Redesigning an antibody against the naphthalene 1,2-dioxygenase ferredoxin

The target is the ferredoxin subunit of the naphthalene 1,2-dioxygenase system from Pseudomonadota.

Target sequence: MVWIKVASAQELSNDEAKTVDVAGYGVALYRIDDEFFATDSMCTHATALLSEGYVEDGCVECPLHQGRFDIRTGKAMCAPVTVDLRTHAVKREGDHIYVLSPAGK

Starting antibody Fv, numbered sequentially along each chain: VH: QVQLQQSGPRLVRPSQTLSLTCAISGDSIINLFVAWSWIRQSPSRGLEWLGYTLTGYRGINDYAVSVKSRITVNPDTSRNQFTLQLNSVTPEDTALYYCARANLSKKLNPFWYWGQGTLVTVSS VL: QSALTQPASVSGSPGQSITISCTGTSSDVGEYLYISWYQQHPDKAPKVLLYDVSKRPSGVSSRFSGSKSGNTASLTISGLQAEDQADYHCSSETEGRNYVFGGGTKLTVL

All structures and binding effects here are computed predictions, not measurements.

Heavy-chain I30R/R58P improves predicted binding and becomes the baseline. Position 30 makes no stable target contact with either side chain. At position 58 in CDR-H2, proline rests against target Y25 as arginine did, while light-chain R97 gains a hydrogen bond to the backbone of target A46. Proline restricts backbone motion and may steady the loop, though the two changes are not tested separately.

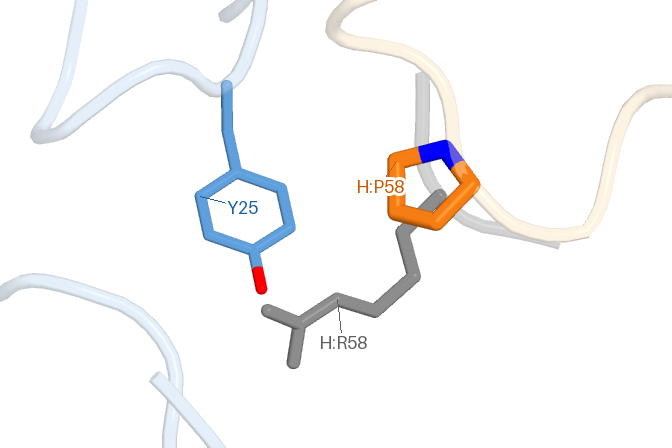
Heavy-chain R58P beside target Y25, with the old side chain in gray, the new one in orange and target residues in blue. Each close-up shows one of several predicted models, with close polar atoms joined by dashes; the discussion ignores those that don't recur across predictions.

Heavy-chain L32H/Y57W/L108H is predicted to bind far worse. In the baseline, heavy-chain L32 lies against target D21 and G26, heavy-chain Y57 covers target G26, M42 and L49, and heavy-chain L108 grazes target L64. The variant cannot be placed reliably, so its contacts are unknown. Tryptophan may be too bulky for the tyrosine's site, or the histidines too polar to replace leucines.

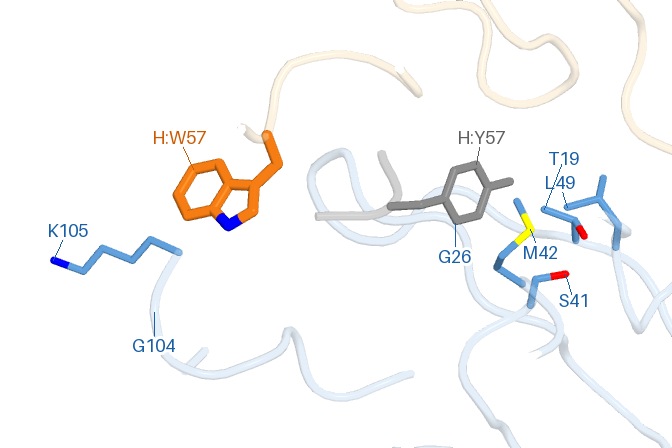
Heavy-chain Y57W overlaid on the baseline pose, near target T19, G26, M42 and L49.

With heavy-chain G56H/Y57L/P58L, predicted binding is reduced. Within CDR-H2, H56 keeps the backbone hydrogen bond with target G26, and L58 still meets target Y25 while its backbone bonds to target R86. Leucine at 57, however, leaves target G26 and L49 and touches D40 and M42, and heavy-chain I60 loses target M42. The smaller side chain may be unable to span the patch that the tyrosine ring covers.

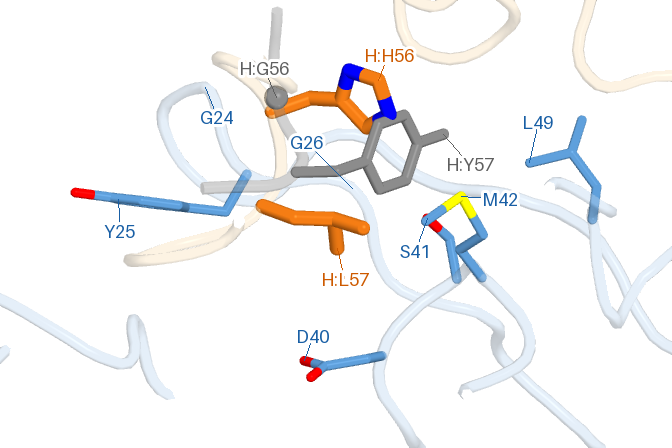
Heavy-chain G56H/Y57L with target Y25, G26, D40, M42 and L49.

Heavy-chain G56D/P58A underperforms badly in silico. Position 56 loses its backbone hydrogen bond with target G26 and only skims target G24 and Y25. Alanine at 58 no longer holds target Y25, and heavy-chain Y57 loses target M42. Since histidine at 56 preserved the backbone bond, the absence of glycine is an incomplete explanation. Aspartate's charge or the missing proline may unsettle the loop.

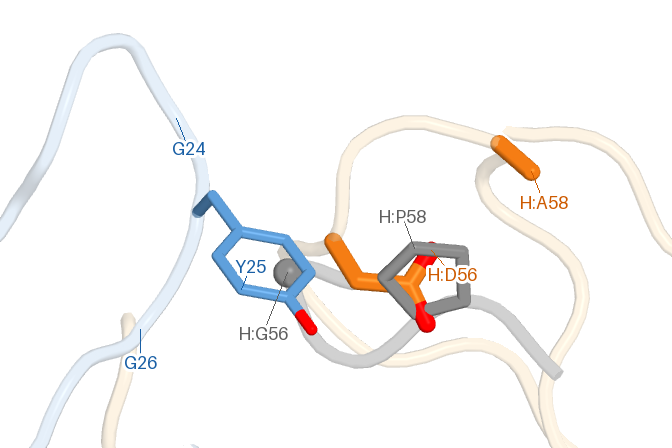
Heavy-chain G56D/P58A alongside target G24, Y25 and G26.

Heavy-chain K106R with light-chain R97L leaves predicted binding essentially unchanged, and the baseline stays. The original CDR-H3 lysine contacts target E52 and P63, and the original CDR-L3 arginine hydrogen-bonds to the backbone of target C43, T44 and A46. Neither replacement keeps a lasting contact. The contacts do not explain why so much can be lost at so little cost.

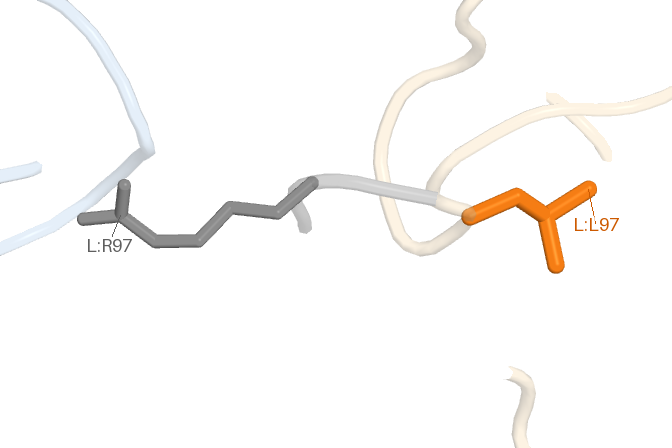
Light-chain R97L, with the baseline antibody overlaid on the new pose and no target residue near enough to draw.

Combining heavy-chain L32R/K106I with light-chain R97N sharply reduces predicted binding. The original residues touch three separate parts of the target: D21 and G26, E52 and P63, and the loop from C43 to A46. No trustworthy pose emerges for the variant. Because the other two positions have just tolerated different replacements, suspicion falls on the large, charged arginine at heavy-chain 32, but it is not isolated.

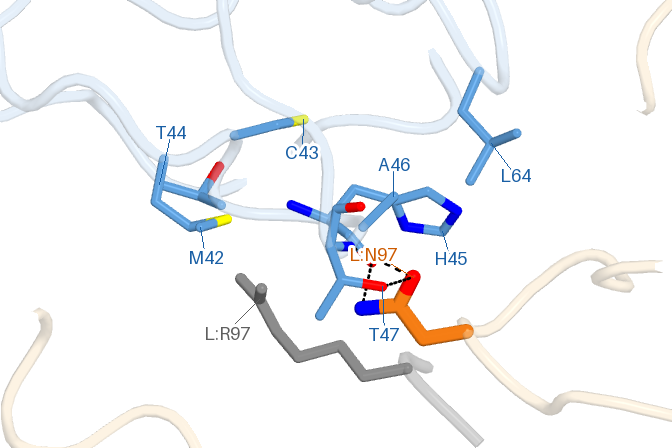
Light-chain R97N by target residues M42 through T47 and L64.

Heavy-chain S105H/K106Y with light-chain E93S outperforms the baseline in silico, and all three changes carry forward. In CDR-H3, histidine at 105 settles against target E52, which serine only brushed. Tyrosine at 106 retains contact with target E52 and P63 but drops the backbone hydrogen bond to E52. Light-chain 93 gives up its hydrogen bonds to target T47 and its contact with target L64. Removing a charge from beside that leucine might help, though the contacts offer no clear account of the gain.

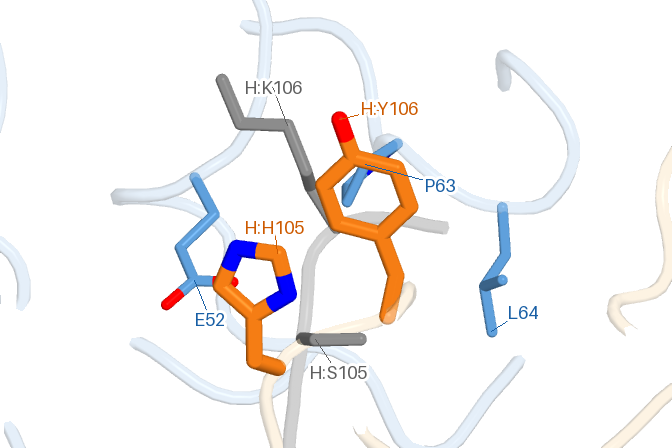
Heavy-chain S105H/K106Y with target E52, P63 and L64.

Heavy-chain L104D with light-chain L33I is predicted to bind much worse. The baseline's heavy-chain L104 sits against target M42 and L49, whereas light-chain L33 scarcely reaches target H65. The variant has no dependable pose to inspect. Aspartate is the likelier problem, since burying a carboxylate against methionine and leucine strips away its water without supplying a polar partner.

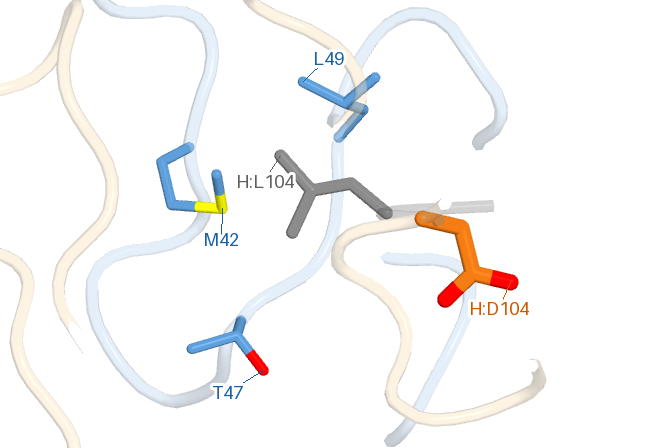
Heavy-chain L104D facing target M42, T47 and L49.

For heavy-chain A102Y/H105A, predicted binding is improved, making this the new baseline. Position 102 has no persistent target contact before or after, and alanine at 105 only grazes target E52, where histidine made fuller contact. Nearby, heavy-chain L104 trades target M42 for T47. Light-chain S93 now meets target L64, and the backbone of light-chain T94 hydrogen-bonds to target H65. The benefit may therefore be indirect, through a shift in how the loops sit.

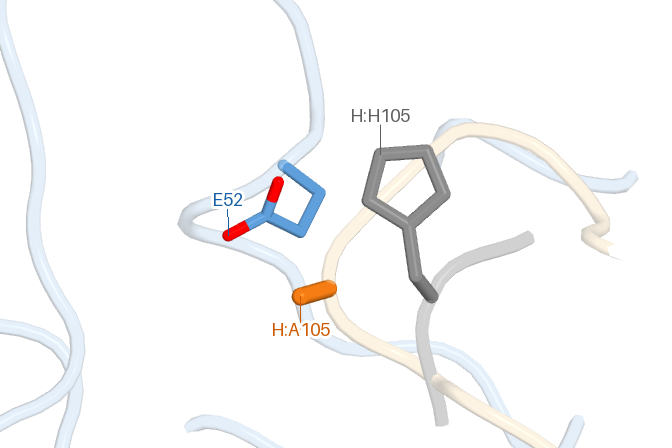
Heavy-chain H105A next to target E52.

Heavy-chain L32F/F33E with light-chain V29G underperforms in silico. In CDR-H1, phenylalanine at 32 adds target T19, G24 and Y25 to leucine's contacts. Glutamate at 33 keeps target L49, loses target T19 and brings a negative charge close to target E52. Light-chain 29 has no stable contact either way. Charge repulsion and the loss of the ring at 33 plausibly outweigh the wider coverage at 32.

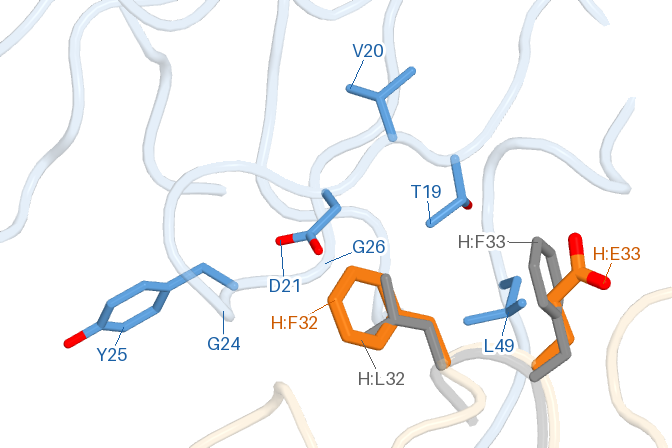
Heavy-chain L32F/F33E among target T19, D21, G24, Y25, G26 and L49.

Pairing heavy-chain L104A with light-chain S93I greatly reduces predicted binding. Alanine still touches target T47 but no longer reaches target L49, while isoleucine meets target L64 as serine did. Together with the aspartate variant, this suggests that heavy-chain 104 needs a nonpolar side chain long enough to reach target L49, although each variant includes a second change.

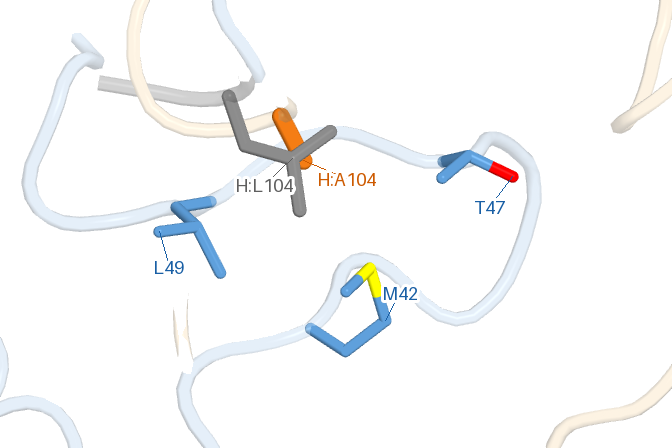
Heavy-chain L104A with target M42, T47 and L49.

Heavy-chain P58L/L108W is predicted to bind far worse. Leucine at 58 keeps the contact with target Y25, and position 108 has no steady partner as either residue. The losses appear in the light chain, where S93, T94 and R97 give up interactions with target L64, H65 and T44, respectively, despite new contacts elsewhere with target M42 and H45. A looser CDR-H2 or a bulkier CDR-H3 may shift the whole antibody.

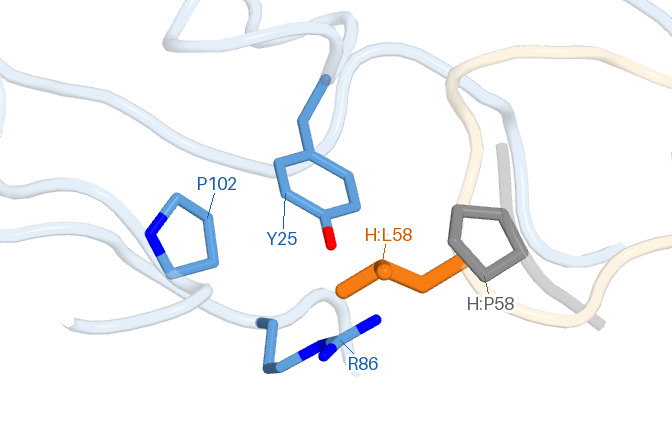
Heavy-chain P58L near target Y25, R86 and P102.

With heavy-chain A105G and light-chain T94Q/G96V, predicted binding is reduced. Heavy-chain 105 remains at the fringe of target E52. In CDR-L3, position 94 loses its backbone hydrogen bond to target H65, and valine at 96 brushes only target T47, where glycine also approached target H45, A46 and H65. Light-chain S93 loses target L64 too. The larger side chains may keep this loop from lying close to the target.

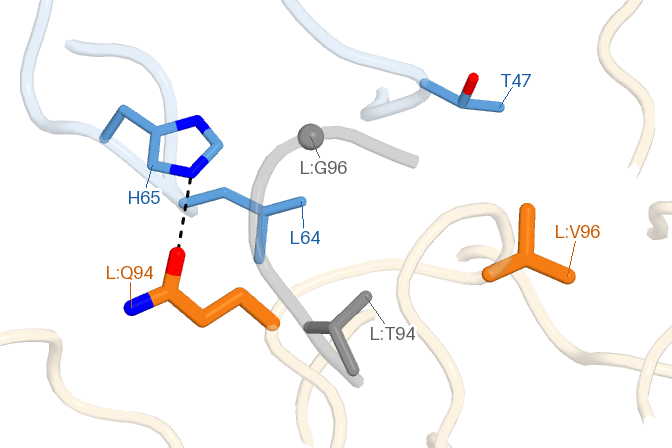
Light-chain T94Q/G96V near target T47, L64 and H65, with the baseline antibody overlaid on the new pose.

Heavy-chain I60W/Y106N underperforms the baseline in silico. Tryptophan at 60 extends isoleucine's contact with target M42 to T44, A46 and T47, and asparagine at 106 forms a backbone hydrogen bond to target E52, which tyrosine only skims in the baseline. Meanwhile, light-chain R97 loses its bonds to target T44 and A46 and its contact with target H45. Tryptophan may be crowding that loop, but the lost bonds alone are a doubtful explanation, given that light-chain R97L was tolerated earlier.

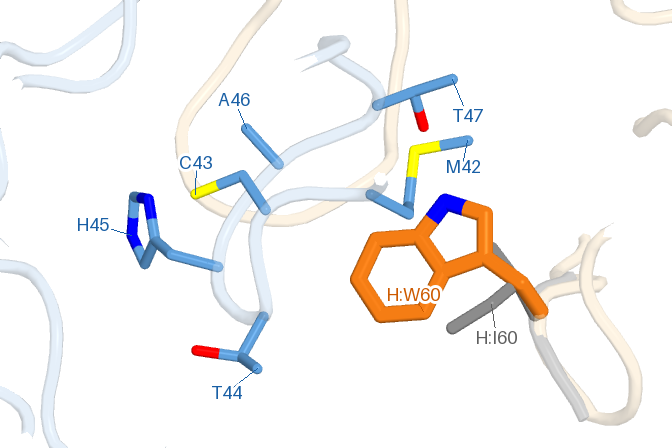
Heavy-chain I60W along target residues M42 through T47.

Heavy-chain Y57K/L108K with light-chain R97Q is predicted to bind much worse. The changes remove the tyrosine over target G26, M42 and L49 and the arginine along target C43 through T47, while heavy-chain 108 has no stable contact to lose. The variant's pose is too uncertain to read. A charged lysine at 57 is probably a poor match for that largely nonpolar patch.

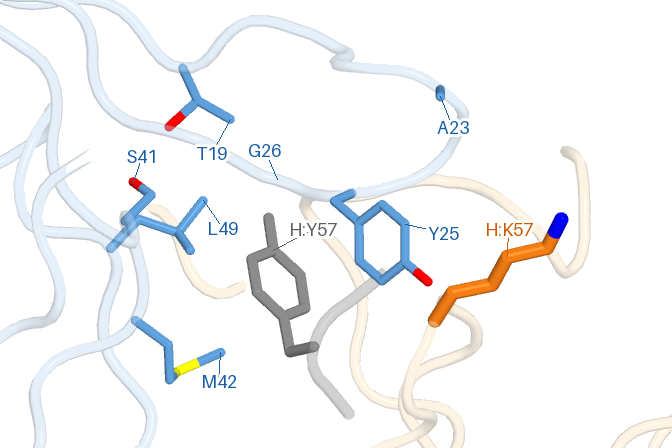
Heavy-chain Y57K overlaid on the baseline pose, near target Y25, G26, M42 and L49.

The best design carries heavy-chain I30R/R58P/A102Y/S105A/K106Y and light-chain E93S. It is predicted to bind far better than the starting antibody, and its interface is modeled with confidence.

Final sequence: VH: QVQLQQSGPRLVRPSQTLSLTCAISGDSIRNLFVAWSWIRQSPSRGLEWLGYTLTGYPGINDYAVSVKSRITVNPDTSRNQFTLQLNSVTPEDTALYYCARYNLAYKLNPFWYWGQGTLVTVSS VL: QSALTQPASVSGSPGQSITISCTGTSSDVGEYLYISWYQQHPDKAPKVLLYDVSKRPSGVSSRFSGSKSGNTASLTISGLQAEDQADYHCSSSTEGRNYVFGGGTKLTVL

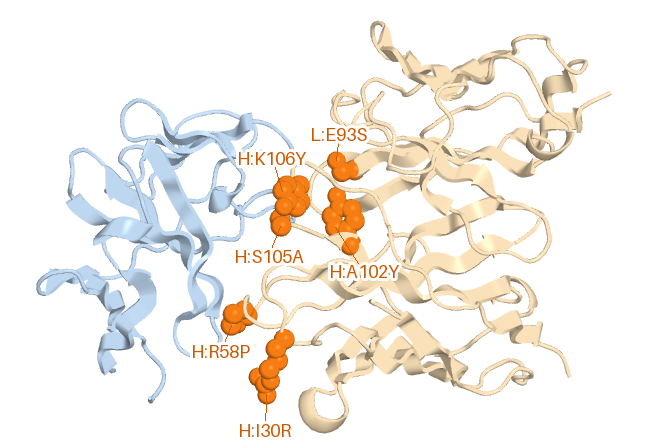
The final complex, with the target in pale blue, the antibody in pale orange and side chains that differ from the start as orange spheres.

The predictions favor a binder that covers target M42, T47 and L49 with aromatic and nonpolar side chains: tyrosine at heavy-chain 57, leucine at 104, phenylalanine at 33 and isoleucine at 60, with heavy-chain Y52 hydrogen-bonding to target T47. Around target Y25 and G26, they favor heavy-chain L32, a backbone hydrogen bond from heavy-chain G56, and proline at heavy-chain 58. In the light chain, compact S93, T94 and G96 suit the surface near target L64 and H65. Light-chain R97 bonds to the backbone of target C43, T44 and A46, though one variant does about as well without it.

Because the changes come in groups, these preferences are inferences. The predictions argue against placing charge on the nonpolar patch, putting an acid near target E52, shortening heavy-chain L104, or replacing heavy-chain Y57 or P58. They also give no reason to add bulk just to gain contacts.